The target is a DUF3291 domain-containing protein from Actinomycetes. Its site is a helical surface, acidic at one end and largely hydrophobic at the other, beside an exposed β-strand. The binder is a nanobody, numbered sequentially along its chain rather than by an antibody convention. All structures and binding outcomes here are predictions, with no measured affinities behind them.

Target sequence: MVVMASRFQLGRWRDVIPFLLAALQIRRQMLRSPGVVGVSLIAKPFAKTFYTLSAWNDRDALDSAVAQQPHLDVMTRFRTRTKGSVFVFWPLGGTHLPPRWDDARSRLDEEARRATPRSRSR

Starting nanobody: QVQLVESGGGMVQPGGSLRLSCAASGFTDSNHSMSWVRRAPGKGPEWVSTIRSDGSHTDYADSVKGRFTISRDNAKNTLYLQMNSLKPEDTALYYCAKPYYTHHEFGYYWGQGTQVTVSS

In silico complex, binder last:
């Protein structure tokens, strides 16, 4: 089983409501997709930030779902309108479901830090 | 490196048929879903069809159901789209597609596409 988590930051306030509406439609699409185990969304509109968390039977199921609509259209439309995005994937055993948001956010934070040069000497 | 090369497009009359092919290379295995996506002139991408890695599940856009058939040959790493009963509305550049992720980017691999033109 594979878990995917993401964080998206928008650049413009005018995109926040349209992106939220699109993300809700994508969540609905994903919940109907073959091989999905679960999909969750956390929206922080005041920070122009959105988090996703999804679990899939295998990577093939995820790849199939993200190729379909409305996900394809939304990601194409918003590709140039994000300030940044972060994605993480990890395996999860069936006895450890559901995936935890605190774990997902920690993995996202760690991944974001790995893209930043570090100078930590003590 | 991932490469996708579409072929089999052409010009046909309404009601005609075409078979598109997509040669795929650079994947580490064949455990991946593949899709056909099309772009009509002046329009954004439109999903057409998806097939699971083992061929066990296929899905189609409502506009092509009953006319188009997706298939794959994993021994040849090739994806196919059989298009029957073609309509002028099917005129588009057709791509095979695979989603990808990096740490900071989501996107789709596509080839250059193959043109399908349906006109009398």
């Amino acid at each position: 089983m594979v878990v995917m988590a993401s964080r998206f930051q928008l650049g413009r306030w005018r995109d926040v409501i349209p992106f939220l509406l699109a993300a809700l439609q994508i969540r609905r699409q994903m919940l109907r997709s073959p091989g999905v185990v679960g999909v969750s969304l956390i929206a922080k509109p005041f920070a122009k930030t959105f988090y996703t968390l999804s679990a899939w039977n295998d990577r093939d199921a995820l790849d199939s779902a993200v190729a379909q609509q409305p996900h394809l259209d939304v990601m194409t439309r918003f590709r140039t309108r994000t300030k940044g995005s972060v994605f993480v994937f990890w395996p999860l055993g069936g006895t450890h479901l559901p995936p935890r948001w605190d774990d997902a956010r920690s993995r996202l934070d760690e991944e974001a830090r790995r893209a930043t040069p570090r100078s930590r000497s003590r | 490196q991932v490469q996708l090369v579409e072929s089999g497009g052409g010009m046909v009359q309404p009601g005609g048929s075409l078979r598109l092919s997509c040669a795929a290379s650079g994947f580490t295995d064949s455990n991946h879903s593949m899709s056909w996506v099309r772009r009509a002139p002046g329009k954004g991408p439109e999903w057409v069809s998806t097939i699971r890695s083992d061929g066990s599940h296929t899905d189609y856009a409502d506009s092509v159901k009953g006319r188009f058939t997706i298939s794959r040959d994993n021994a040849k790493n090739t994806l196919y789209l059989q298009m029957n009963s073609l309509k002028p509305e099917d005129t588009a550049l057709y791509y095979c597609a695979k989603p990808y992720y990096t740490h900071h980017e989501f996107g789709y691999y596509w080839g250059q596409g193959t043109q399908v033109t349906v006109s009398s």

In the starting model, the binder's Ser33, Arg52 and Ser53 gather around target Asp60. CDR3 reaches across the helical surface to the strand carrying target Phe87, while framework residues cover target Leu72. Each candidate is made from the best design so far, the template, and compared with it.

The first candidate, with tryptophan in place of Tyr101 and phenylalanine in place of Tyr108, is predicted to bind more tightly. Both lie in CDR3. The indole keeps the tyrosine's contacts with target Arg59, Phe87 and Phe89, adds Met4, Leu62 and Val66, and hydrogen-bonds to Asp63. Phe108 gives up hydrogen bonds to target Val66 and His71 and rests against Ala67 and Leu72. Fuller packing plausibly explains the gain, though neither mutation is tested alone. Both enter the template.

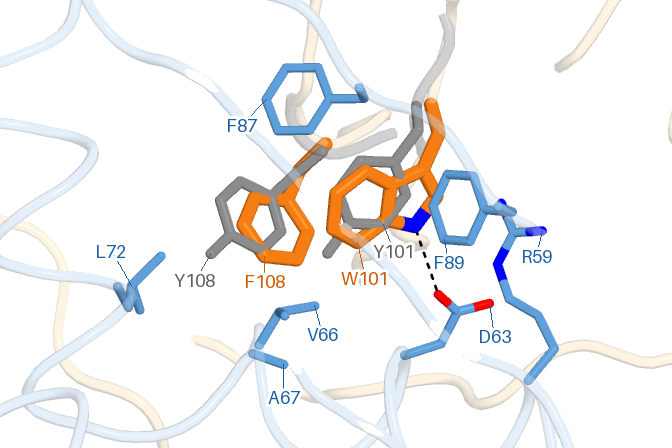
Tryptophan in place of Tyr101 and phenylalanine in place of Tyr108, with old side chains gray, new ones orange, and target residues, including Asp63, Leu72 and Phe87, blue. Only one of the repeated predictions is pictured each time, with dashes for its possible hydrogen bonds; some don't hold up in repeat predictions, and the text doesn't count them.

Serine in place of both Arg52 and Thr102 brings a large predicted loss. In the template, Arg52 of CDR2 lies against target Asp60 and Ala61 and hydrogen-bonds to the Pro34 backbone, whereas Thr102 of CDR3 only grazes target Phe87. The arginine seems the costlier removal, but the candidate cannot be reliably placed on the target.

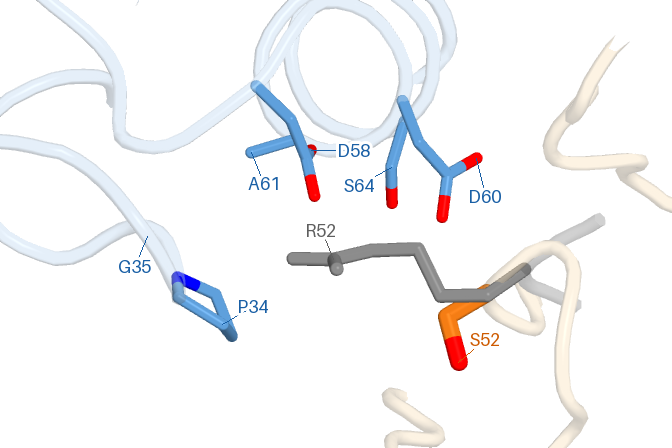
Serine in place of Arg52, near target Pro34, Asp58 and Asp60.

With lysine in place of Arg52, predicted affinity falls sharply. No dependable complex emerges, although the positive charge is kept. This acidic corner probably needs arginine's reach or its flat guanidinium group, which donates hydrogen bonds in several directions.

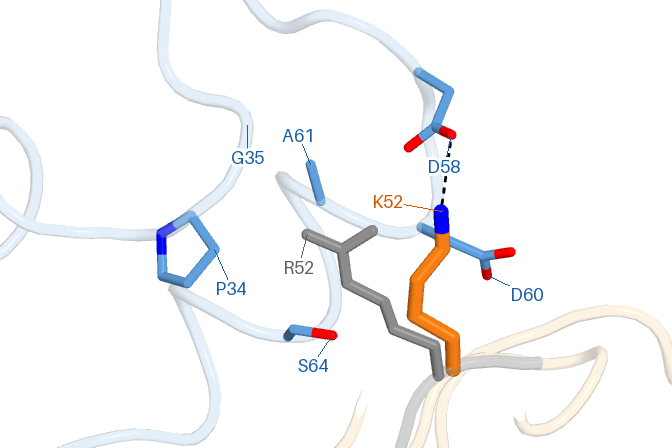
Lysine in place of Arg52, beside target Asp58, Asp60 and Ala61.

A candidate with tyrosine in place of both Thr50 and His103 scores far below the template. Thr50 of CDR2 normally touches target Ser64, and His103 of CDR3 pairs its backbone with target Phe87 while hydrogen-bonding to Glu111. Either larger ring might crowd the interface, but the modelled arrangement is too uncertain to tell.

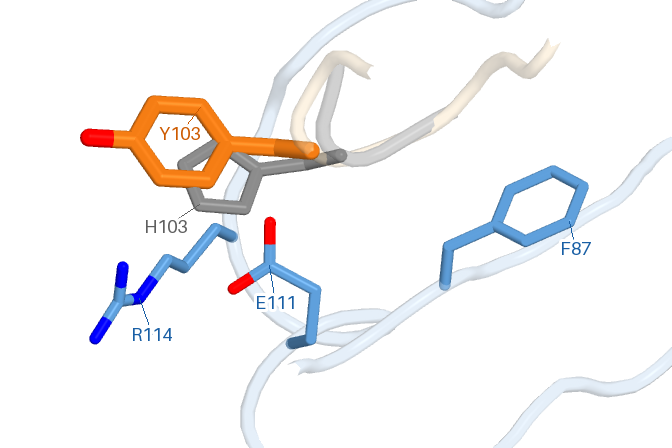
Tyrosine in place of His103, with target Phe87, Glu111 and Arg114.

Asparagine in place of Arg52, together with tyrosine in place of Phe108, is predicted to be strongly deleterious. The nanobody's position becomes unclear. Tyrosine at 108 fits against target Leu72 in the starting design, so suspicion falls mainly on the short, neutral asparagine, a poor substitute for arginine beside target Asp60.

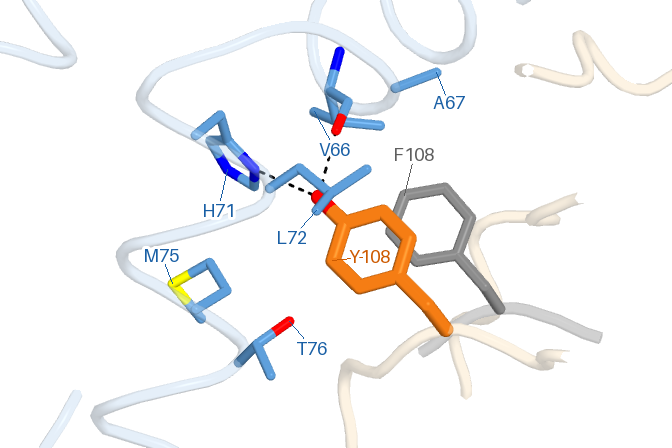
Tyrosine in place of Phe108, among target Val66, Ala67, His71 and Leu72.

Tyrosine in place of Trp101 and asparagine in place of His103 give a predicted loss. Asn103 preserves the bonds to target Phe87 and Glu111 and adds another to the Phe87 backbone. Tyr101, however, retains only target Phe87 and Phe89 from the indole's broad footprint. That thinner packing is the likelier cause, and new bonds to target Arg79 elsewhere apparently do not compensate.

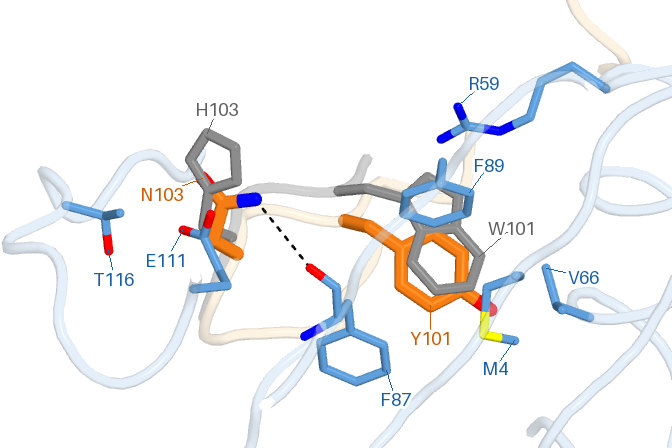
Tyrosine in place of Trp101 and asparagine in place of His103, with target Met4, Phe87, Phe89 and Glu111.

With valine in place of Phe108, the nanobody is predicted to bind far more weakly. The phenyl ring spans target Ala67 and Leu72, while the valine variant has no well-defined binding mode. Hydrophobicity alone seems insufficient, perhaps because a short, branched side chain cannot reach this surface.

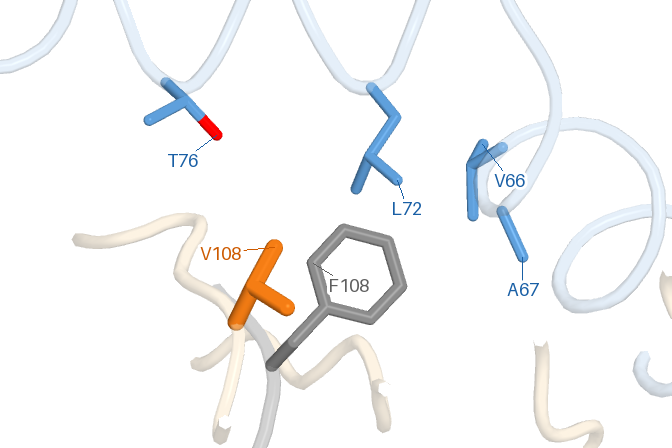
Valine in place of Phe108, facing target Ala67 and Leu72.

Predicted affinity falls steeply with phenylalanine in place of Ser35 and lysine in place of His103. Ser35 of CDR1 makes only glancing contact with target Ala67, and a bulky ring may not fit there. The lysine meanwhile changes the partner of target Glu111. Without a trustworthy model of the complex, this candidate cannot separate the two effects.

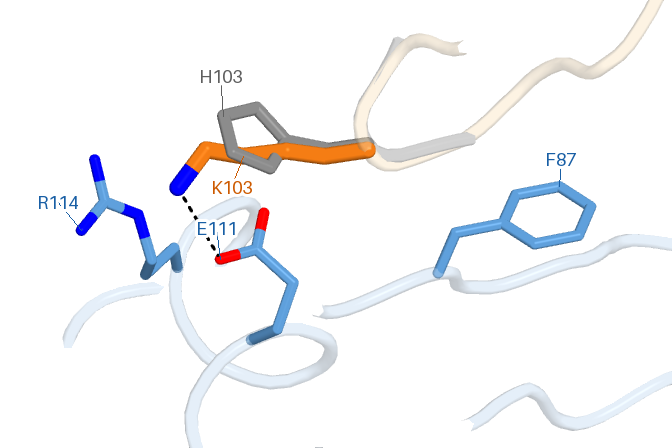
Lysine in place of His103, near target Phe87, Glu111 and Arg114.

Asparagine in place of Pro99 produces a large predicted loss. This CDR3 proline sits against target Asp63 and Val66, and no convincing placement is found for the variant. The ring may both supply a compact nonpolar surface and restrain the loop, neither of which asparagine does well.

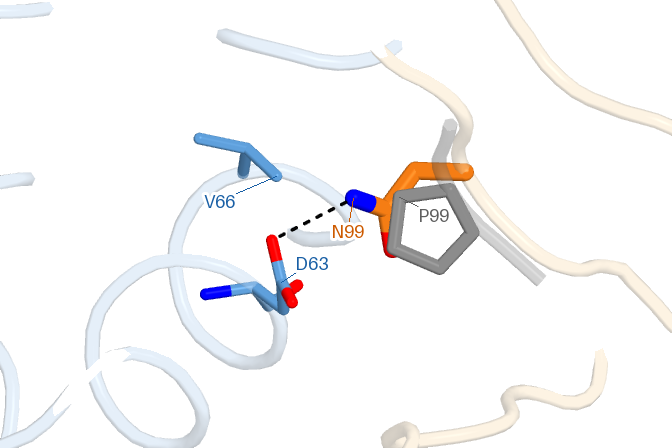
Asparagine in place of Pro99, beside target Asp63 and Val66.

The candidate carrying arginine in place of Ser33 and isoleucine in place of Phe106 scores far below the template. Ser33 of CDR1 is closely hydrogen-bonded to target Asp60, and Phe106 of CDR3 nestles among target Val66, His71, Met75 and Phe87. Arginine may be too large despite its complementary charge, or isoleucine poorly shaped, but the new contacts cannot be established.

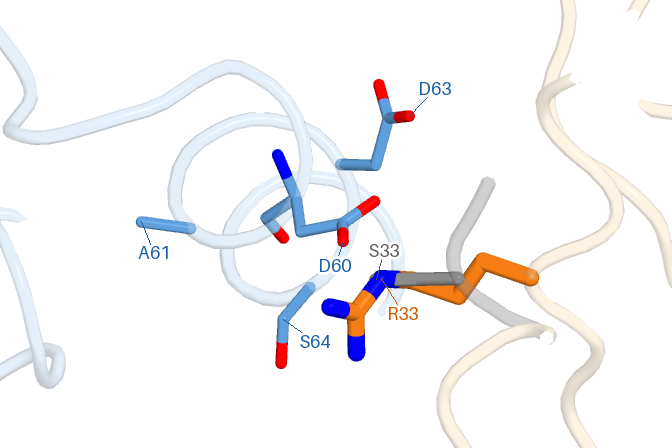
Arginine in place of Ser33, with target Asp60, Asp63 and Ser64.

Valine in place of Ser33 is predicted to be deleterious. It still touches target Asp60, Asp63 and Ser64, but the position's hydrogen bonds to Asp60 disappear. A small hydroxyl donor appears to suit these carboxylates better than a nonpolar group.

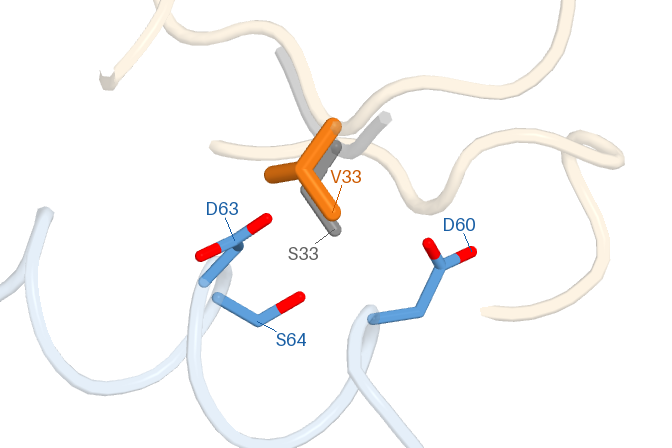
Valine in place of Ser33, next to target Asp60, Asp63 and Ser64.

With lysine in place of His103 and methionine in place of Phe106, predicted affinity rises. Lys103 keeps the backbone pairing with target Phe87 and forms a salt bridge to Glu111, despite the like charge of target Arg114 nearby. Met106 loses target His71 but holds Val66, Met75 and Phe87, and the binder's Phe108 now also reaches target Val66 and Met75. Charge pairing, rearranged packing or both may be responsible, and both mutations are carried forward. Lysine's acceptance here suggests that Phe35 is the liability in the earlier pairing.

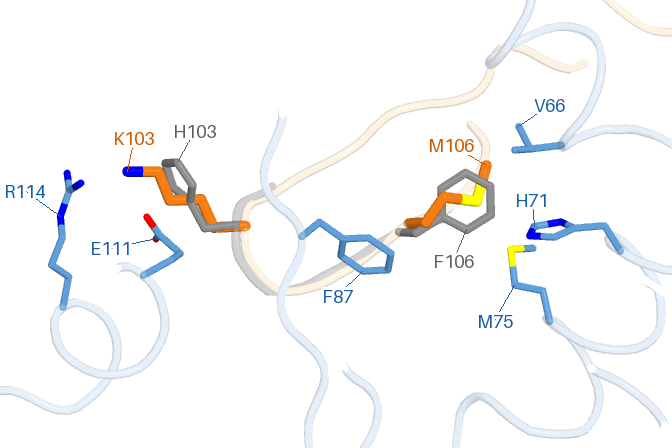
Methionine in place of Phe106 and lysine in place of His103, with target Val66, Met75, Phe87, Glu111 and Arg114.

Methionine in place of Ser53 and glutamine in place of Pro99 cause a large predicted loss. The first removes a CDR2 hydroxyl that bonds to target Asp60, and the second removes the ring lying against target Asp63 and Val66. Either could account for the result, and the bound geometry remains unresolved.

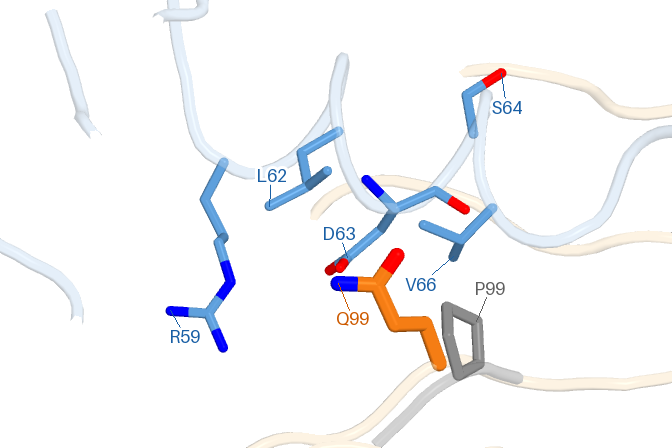
Glutamine in place of Pro99, laid onto the template's pose near target Asp63 and Val66.

Leucine in place of Arg52 is predicted to be highly deleterious. In this template the arginine forms salt bridges with target Asp58 and Asp60 and touches Ala61, whereas leucine merely contacts Asp60. Taken with the lysine result, this suggests that both charge and shape matter.

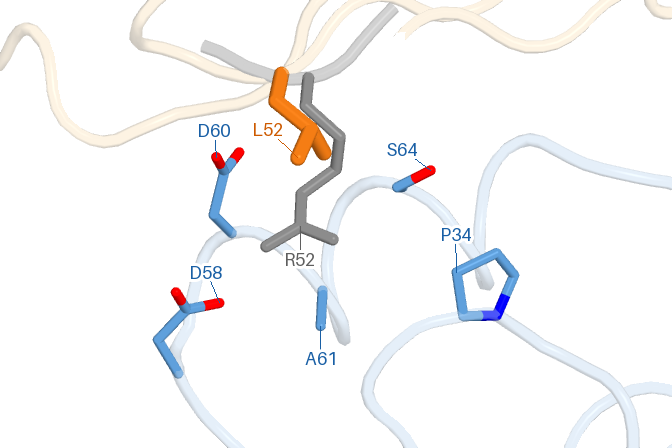
Leucine in place of Arg52, among target Asp58, Asp60 and Ala61.

Arginine in place of His57 gives a predicted gain. The CDR2 histidine has no consistent target contact, but the longer arginine reaches target Pro34, and the binder's Arg52 adds a contact with target Ser64. Extending the rim of the interface may explain the benefit, although no salt bridge from Arg57 is seen. The mutation joins the template.

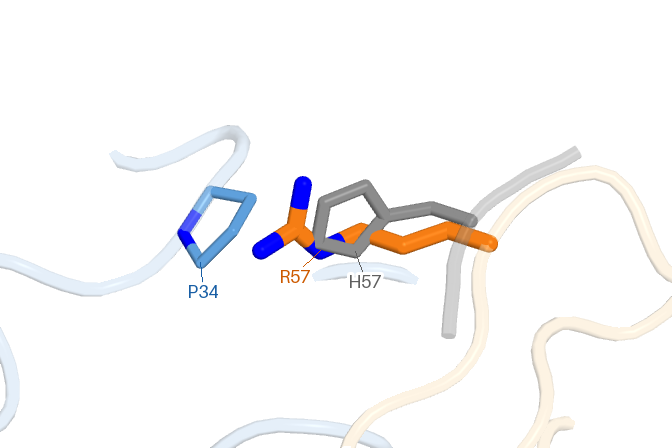
Arginine in place of His57, beside target Pro34.

With tyrosine in place of Lys103 and valine in place of Met106, the nanobody is predicted to bind much more weakly. Tyr103 keeps the backbone pairing and touches target Ala115, but forfeits the salt bridge to Glu111. Val106 no longer reaches target Val66, and the binder's His104 loses a hydrogen bond to the backbone of target Ser85. Any of these losses may contribute.

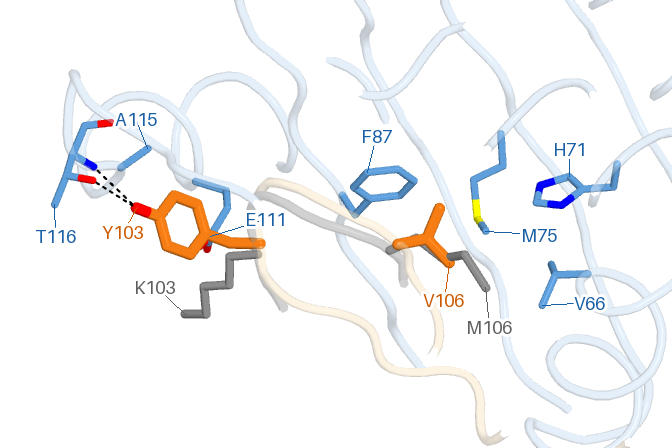
Tyrosine in place of Lys103 and valine in place of Met106, with target Val66, Met75, Phe87 and Glu111.

The best design of the series carries Arg57, Trp101, Lys103, Met106 and Phe108, and its predicted affinity is far above that of the start.

Its sequence: QVQLVESGGGMVQPGGSLRLSCAASGFTDSNHSMSWVRRAPGKGPEWVSTIRSDGSRTDYADSVKGRFTISRDNAKNTLYLQMNSLKPEDTALYYCAKPYWTKHEMGFYWGQGTQVTVSS

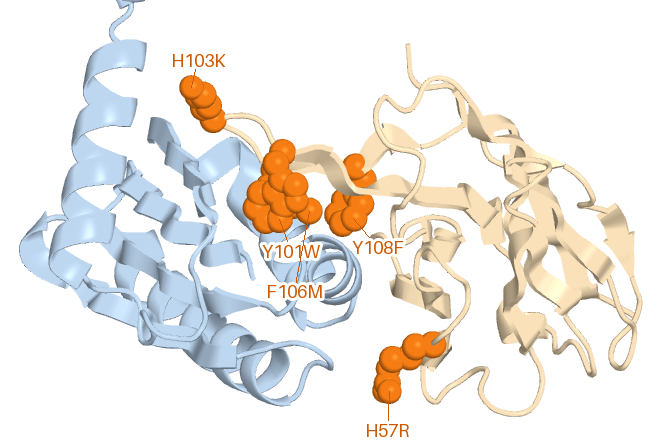
The whole final complex, with the target pale blue, the binder pale orange and the side chains that differ from the start as orange spheres.

At the acidic end of the site, around target Asp60, the predictions favor small hydrogen-bonding side chains at binder positions 33 and 53 and specifically arginine at 52, with another arginine at 57 reaching target Pro34. Across the hydrophobic surface they favor proline at binder position 99 and side chains with ample reach: tryptophan at 101, methionine at 106 and phenylalanine at 108, while the framework covers target Leu72. Along the strand, they favor backbone pairing with target Phe87 and a lysine at binder position 103 facing target Glu111. The preferences at 53, 101, 103 and 106 rest on paired mutations and are less certain. The predictions argue against replacing the binder's Arg52 or Pro99, making position 33 nonpolar, shortening 106 or 108 to β-branched residues and, more tentatively, adding bulk at 33, 35, 50 or 53 or tyrosine at 103.